# Nanobody variants against an Agromyces head-tail adaptor protein

The target was the head-tail adaptor protein from Agromyces.

Target sequence: MGTNRRYPDRADERADEIRLEQAKLGSPVSLTTAEVRRTGHGAEAREPIPVNASVRYRFVYEEPRTVEGEAMAWTRGAVLVKYLDPVTNQDQFVWVYANAVTRRTQP

Starting nanobody, numbered sequentially along the chain: QWQLVESGGGLVQAGGSLRLSCTASGFALDPWMMGWYRQTAGNEREWVAFITAGGIRIYADSVKGRFTISRDNAKNTVYLQMNSLKPEDTAVYYCAADIDQYNRLSWGQGTPVTVSS

Folding the sequences together gives this model.
Amino acid sequence: MGTNRRYPDRADERADEIRLEQAKLGSPVSLTTAEVRRTGHGAEAREPIPVNASVRYRFVYEEPRTVEGEAMAWTRGAVLVKYLDPVTNQDQFVWVYANAVTRRTQP
Amino acid sequence: QWQLVESGGGLVQAGGSLRLSCTASGFALDPWMMGWYRQTAGNEREWVAFITAGGIRIYADSVKGRFTISRDNAKNTVYLQMNSLKPEDTAVYYCAADIDQYNRLSWGQGTPVTVSS
Repeated sequence: MGTNRRYPDRADERADEIRLEQAKLGSPVSLTTAEVRRTGHGAEAREPIPVNASVRYRFVYEEPRTVEGEAMAWTRGAVLVKYLDPVTNQDQFVWVYANAVTRRTQP
Repeated sequence: QWQLVESGGGLVQAGGSLRLSCTASGFALDPWMMGWYRQTAGNEREWVAFITAGGIRIYADSVKGRFTISRDNAKNTVYLQMNSLKPEDTAVYYCAADIDQYNRLSWGQGTPVTVSS
């Protein structure tokens, strides 16, 4: 008989639960500043460009996940992608290599 | 150890301007993308602006053309110049640093901004 034993609902225990859930999902893996710099000079997108991006998550070892987002900036070889993380309900900003990004052609 | 301290908030009339500052201590901000978020009571925090380590500035649609983010790495400080303020800009403004490749944000304590009509 399985029992889901979560800590009682208190402020410190609620914060611990959030941290644990985030740890299980992991965070997206972004290129470092040094890696981005090696791909060339950057430019801002005049308007955000709808894209699909293949993003690796730290604790999801199977394969990258496709996210729907917007290209906000880029270099010759890297793209800064903004997408809404459905678990945290927050915008995520990740640098990925340009070959991990496909432009969505339909608004 | 690692701290971000926001300042510059206050009460201002609609159409007015404010300049927010965020000073980092315990770490250099040079290698990090820095930004601003804001939060009203009962809502999720909302992204406002980021400036990349390379100096590229990006903005939420709601503030584009009115707000300008900048950084002064020598002073370890990020700024948000807010012009043409609207009552809808009323919020607590938080400075954020995107401090590693795992997208972990570090936050300051927040600085409240109230825009009266």

All structures and outcomes were computed rather than measured, with each effect judged by comparing predicted interfaces.

## Step 1: M33I, F50K, Q101L, N103S

In the starting nanobody, M33 lay against target L80 and F93, F50 against F93, and N103 against P28, while Q101 shared a backbone hydrogen bond with target S30. Mutating all four was predicted to destabilize the complex. The variant could not be placed reliably. A lysine beside target F93 may have been costly, but its effect was not isolated.

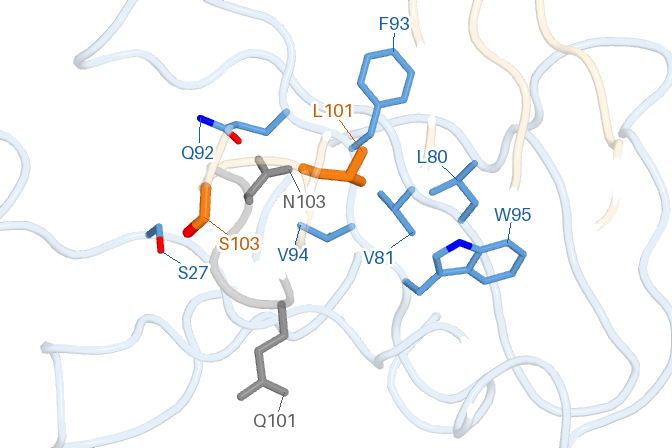
Q101L and N103S overlaid on the parent's pose near target S27, Q92 and F93, with old side chains gray, new ones orange and target residues blue. In every panel, a dashed line is a polar contact in that particular model; the text follows the consensus of the predictions, so the two can differ.

## Step 2: T52Y, I56K, D98K

Binder I56 nestled against target G42, A43, E44 and A73, whereas T52 only grazed L80 and W95, and D98 grazed F93. The variant scored below the parent. Its binding mode was uncertain, though added bulk and charge plausibly suited these largely nonpolar contacts poorly.

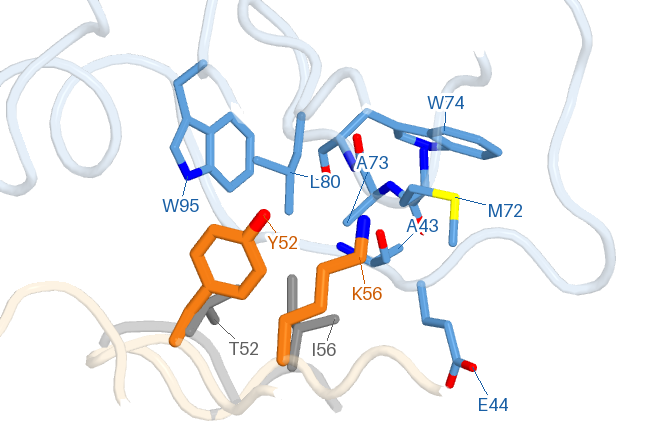
I56K and T52Y on the parent's pose, near target E44, A73, L80 and W95.

## Step 3: P31R, T52I, R57Q, I58T

The backbone of binder P31 hydrogen-bonded to target T33. In CDR2, I58 rested on target M72 and F93, with T52 brushing L80 and W95 and R57 brushing E44. Computed binding went down, and no dependable pose emerged. Threonine may have covered the M72/F93 surface less well than isoleucine.

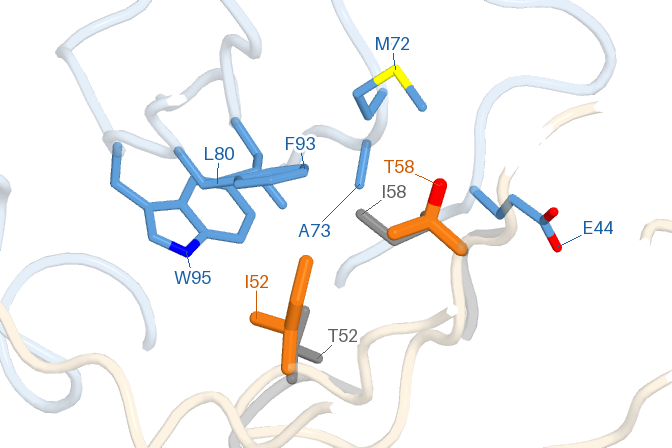
I58T and T52I on the parent's pose, beside target M72, L80, F93 and W95.

## Step 4: A53Y, R57N, Q101T, Y102N

Binder Y102 leaned on target V29 and R58 and made a backbone hydrogen bond to S27, next to the bond from Q101 to target S30. A53 sat against target T33, and R57 skimmed E44. The modelled interaction got weaker, leaving the new contacts unresolved. Losing a ring at 102 or crowding one into 53 could have been responsible.

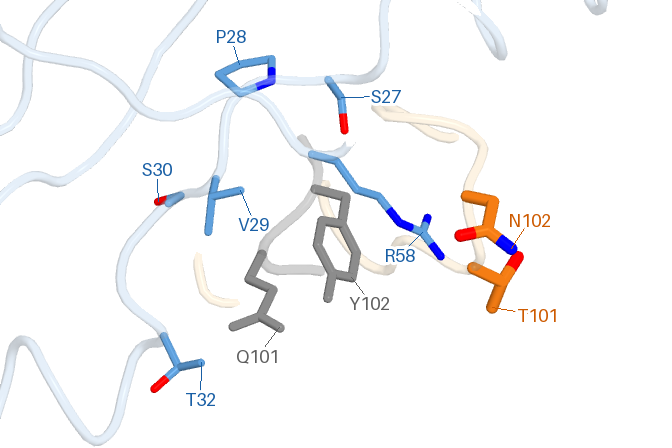
Y102N and Q101T on the parent's pose, with target S27, V29, S30 and R58.

## Step 5: W32H, I56L, Y102F, L105Y

Binder W32 and L105 had no persistent partners, while I56 met the target's G42–E44 loop and A73, and Y102 met S27, V29 and R58. This set scored below the parent. Without a trustworthy pose, the contacts offered no explanation.

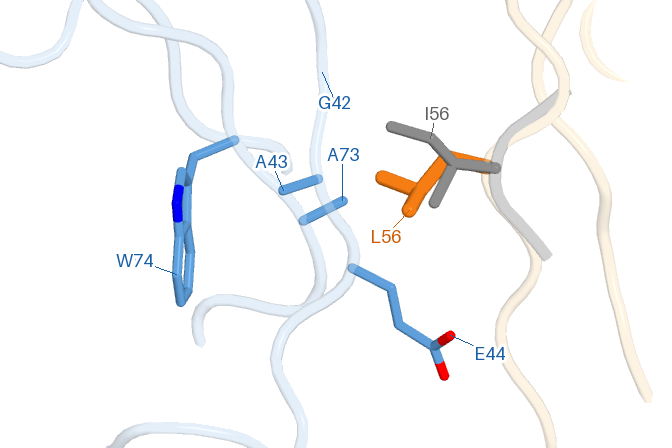
I56L on the parent's pose, against target G42, A43, E44 and A73.

## Step 6: I56L, Q101M, Y102P

The same mutation beside the target's G42–E44 loop came with two in CDR3, where Q101 and Y102 hydrogen-bonded to target S30 and S27. Together they were predicted to destabilize the complex. The docking was ambiguous, but proline, which constrains the backbone and lacks an amide hydrogen, may have disturbed CDR3.

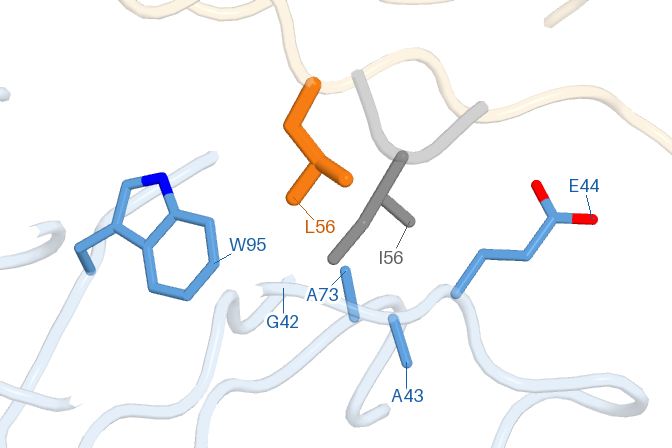
I56L among target G42, A43, E44, A73 and W95.

## Step 7: I56L

Here only binder I56 changed, at its contact with target G42, A43, E44 and A73. Computed binding went down. The leucine could not be located with confidence, so why moving a side-chain branch hurt this parent remained unclear.

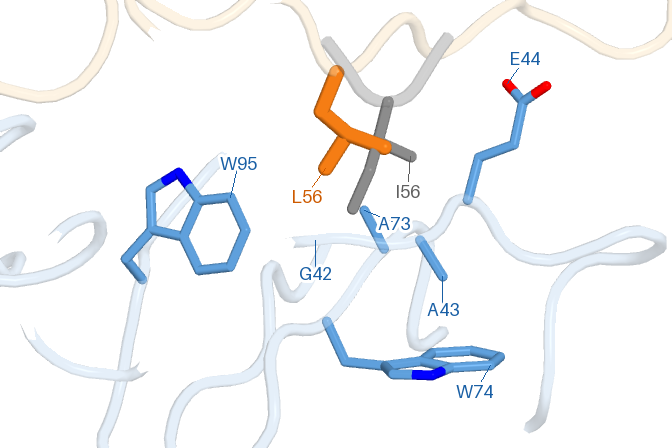
I56L with target G42–E44, A73, W74 and W95.

## Step 8: F50W, A53S, Y102E

Binder F50 lay on target F93, A53 on T33, and Y102 on V29 and R58. With all three replaced, the modelled interaction got weaker and the pose was doubtful. Glutamate could in principle pair with target R58, but any such benefit was apparently outweighed.

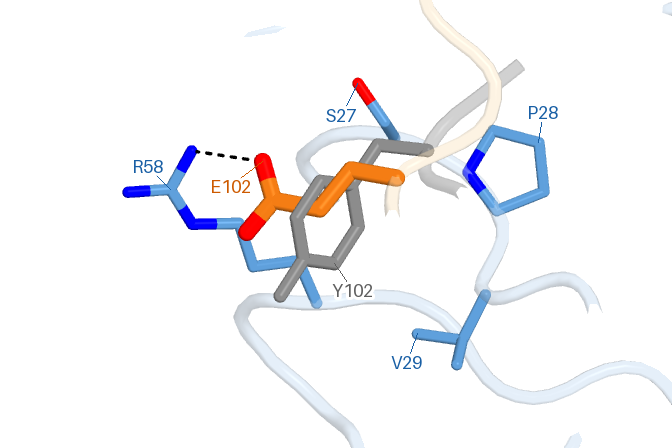
Y102E near target S27, P28, V29 and R58.

## Step 9: T52K, I56M, I58N

These mutations all fell in CDR2, where T52 lightly touched target L80 and W95, I56 met the G42–E44 loop and A73, and I58 covered M72 and F93. The variant scored below the starting design, which remained the parent. No clear pose resulted; polar groups at 52 and 58 probably matched their hydrophobic neighbours badly.

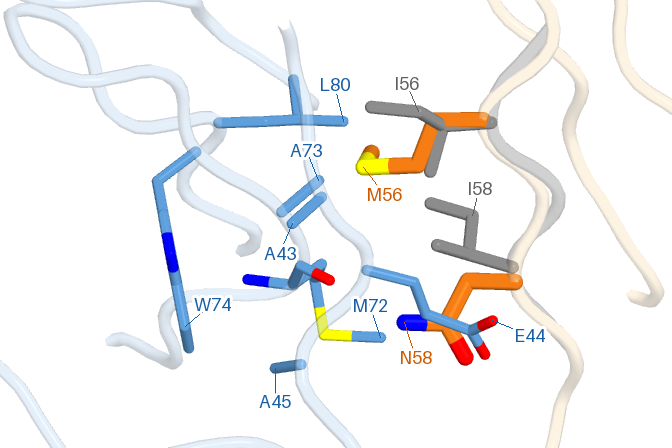
I56M and I58N on the parent's pose, near target A43, E44, M72 and A73.

## Step 10: G54L

Binder G54, in CDR2, had no lasting contact with the target. Leucine there was predicted to stabilize the complex, and the variant became the parent.

L54 lay against V36 and R37 of a target helix. The neighbouring A53 gained a backbone hydrogen bond to target R37, and the binder's framework E44 met target N89. Leucine likely supplied a nonpolar partner for the valine and the arginine's aliphatic stem, and replacing glycine may also have steadied the loop.

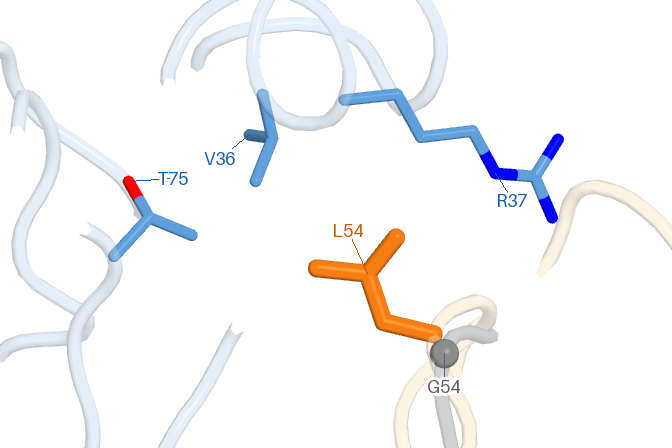
G54L beside target V36, R37 and T75.

## Step 11: M33R, R57E, N103S

In the new parent, M33 rested on target F93, N103 hydrogen-bonded to that residue's backbone, and R57 just reached target E44. Computed binding went down sharply, with no reliable pose. Burying an arginine against F93, facing E44 with a like charge and shortening the hydrogen-bonding side chain were all plausible causes.

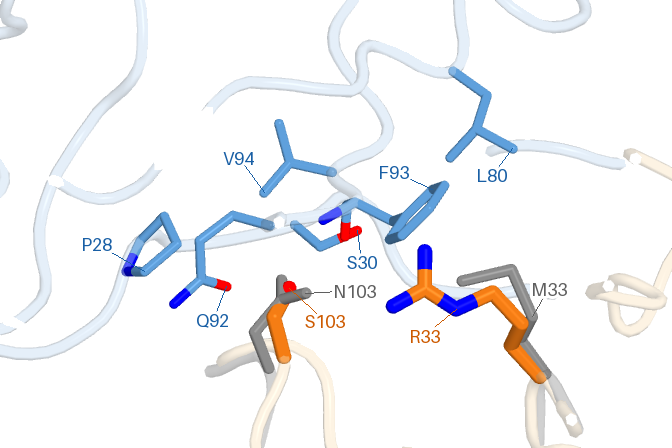
N103S and M33R on the parent's pose, near target P28, L80, Q92 and F93.

## Step 12: I56L

Binder I56, still against target G42, A43, E44 and A73, was mutated to leucine with L54 now present. The modelled interaction got stronger, and the mutation was kept.

L56 retained those partners and added target W95, while binder R57 gained a backbone hydrogen bond to target E44. Binder E44 lost target N89, and Y102 lost target V29. The same mutation had been unfavourable in step 7, and the two parents differed only by G54L. Perhaps L54 held CDR2 in a position where leucine's shape became useful.

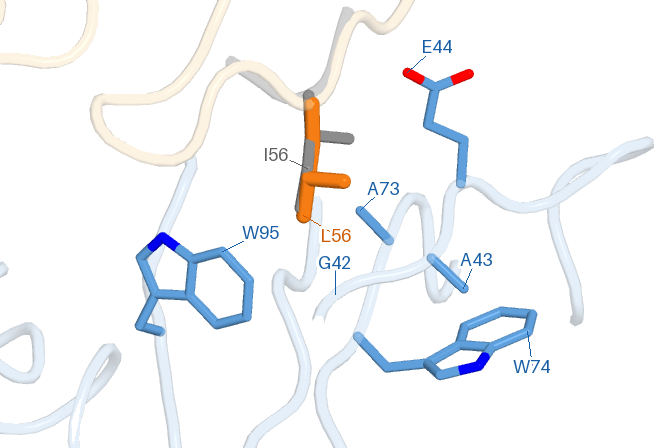
I56L amid target G42, A43, E44, A73 and W95.

## Step 13: L56V

Valine replaced the binder leucine that spanned target G42–E44, A73 and W95. This variant scored far below the parent. Its placement was uncertain, but the shorter, β-branched side chain presumably could not bridge that surface.

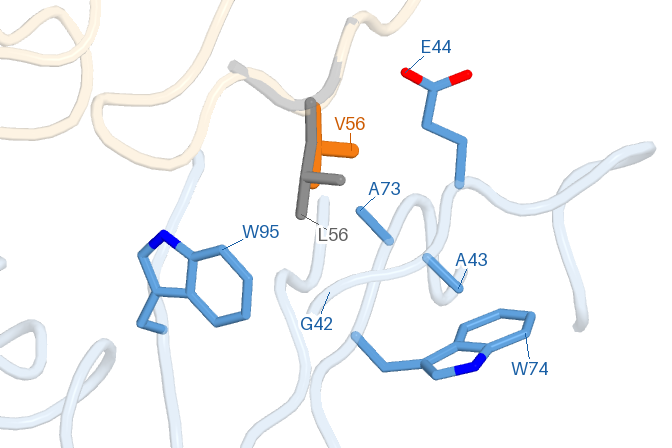
L56V on the parent's pose, with target G42–E44, A73 and W95.

## Step 14: Y102F

This mutation removed the hydroxyl from binder Y102, which lay along target R58. It was predicted to destabilize the complex. F102 still contacted R58, although the binder's pose shifted, and the contacts did not explain the loss.

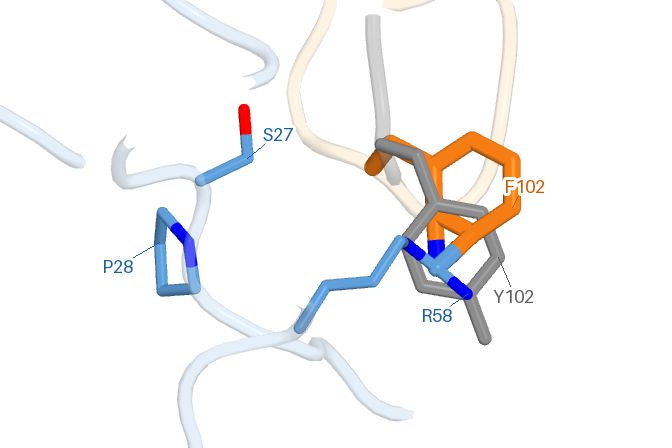
Y102F near target S27, P28 and R58, with the parent overlaid on the new pose.

## Step 15: L105Y

Binder L105, in CDR3, had no regular target partner. With tyrosine there, computed binding was essentially unchanged, and the parent was retained. Y105 only grazed target F93, probably too lightly to matter.

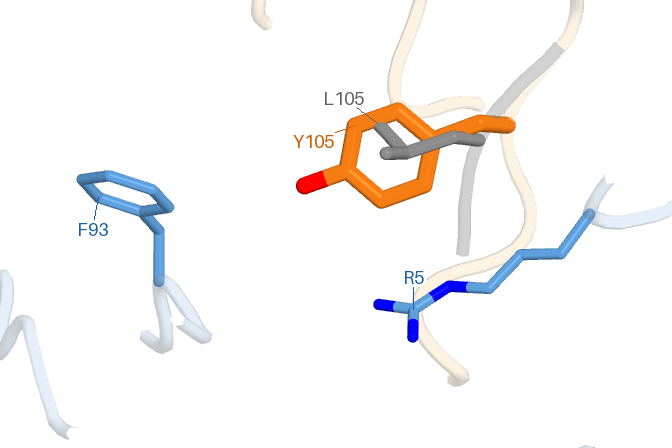
L105Y near target R5 and F93, with the parent overlaid on the new pose.

## Step 16: L29V, P31E, Y102F

Binder L29 made no consistent contact, P31 bonded through its backbone to target T33, and Y102 rested on target R58. Computed binding went up, and all three mutations were carried forward.

V29 stayed out of contact, E31 kept the bond to T33, and F102 merely brushed target S27 and P28. Since Y102F alone had been unfavourable, the CDR1 pair probably compensated for it or altered its effect, but these contacts did not show how.

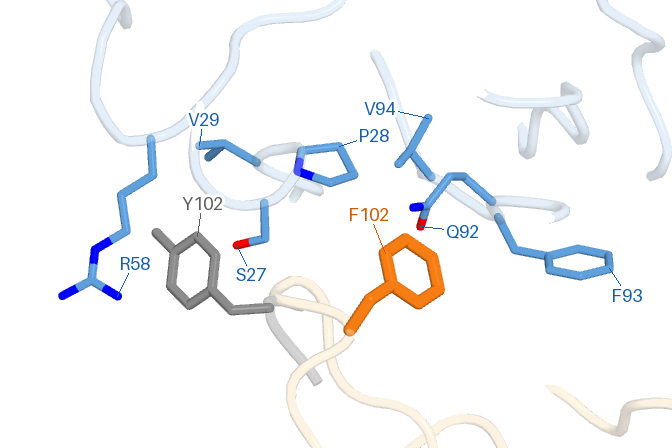
Y102F with target S27, P28, V29 and R58.

## Step 17: W32H, F102Y, R104N, L105Y

Binder W32, R104 and L105 lacked stable contacts, and F102 lightly touched target S27 and P28. The variant scored above the parent and replaced it.

The restored Y102 made a backbone hydrogen bond to target S27 and lay against V29 and R58. Binder Q101 gained contact with target V29 and a hydrogen bond to the S30 backbone. H32 remained unengaged, while N104 and Y105 skimmed target K24 and F93, respectively. A better-seated CDR3 was the likely reason, though no single mutation could be credited.

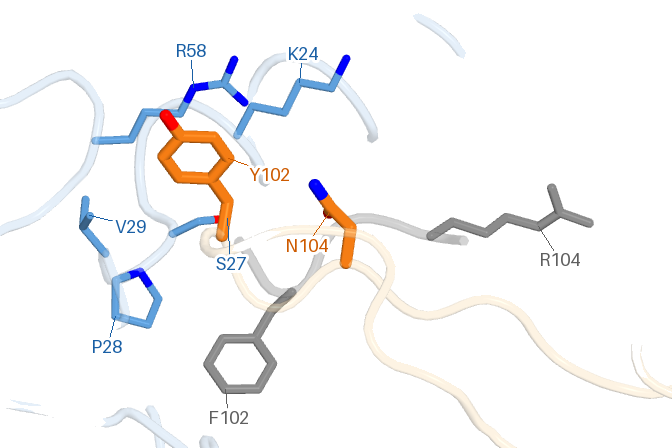
F102Y and R104N near target K24, S27, V29 and R58, with the parent overlaid on the new pose.

## The resulting design

The step 17 variant was the best overall. Carrying L29V, P31E, W32H, G54L, I56L, R104N and L105Y, it scored far above the start and had a confidently predicted interface.

Final sequence: QWQLVESGGGLVQAGGSLRLSCTASGFAVDEHMMGWYRQTAGNEREWVAFITALGLRIYADSVKGRFTISRDNAKNTVYLQMNSLKPEDTAVYYCAADIDQYNNYSWGQGTPVTVSS

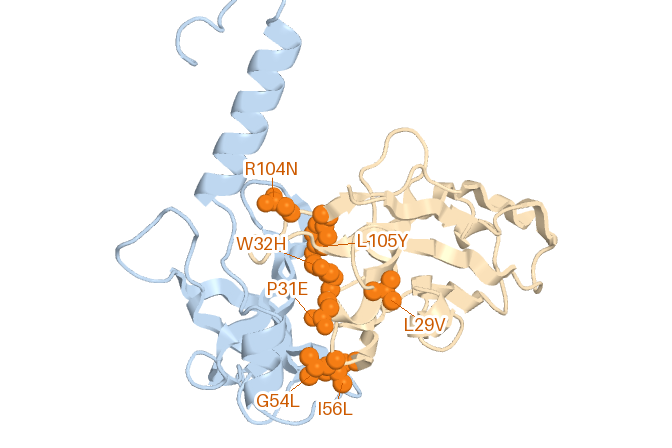
The whole final complex, with the target pale blue, the binder pale orange and side chains that differ from the start as orange spheres.

## What this target wants from a binder

The predictions favoured hydrophobic side chains of the appropriate shape in CDR2. The clearest evidence was for leucine at 54, against target V36 and R37, and then leucine at 56, between the target's G42–E44 loop, A73 and W95. Nonpolar binder residues M33, W47, F50 and I58 surrounded target F93.

Polar contacts completed the modelled interface. Binder Q101, Y102 and N103 hydrogen-bonded to target S30, S27 and F93, respectively, and tyrosine was preferred to phenylalanine at 102 in the direct comparison. In the final model, binder E31 formed a salt bridge with target R37, although its contribution was never isolated.

The predictions argued against valine at 56, and against leucine there while 54 was still glycine. Charged or polar replacements at 33, 50 and 58 also looked best avoided, with the caveat that they were only tried alongside other mutations.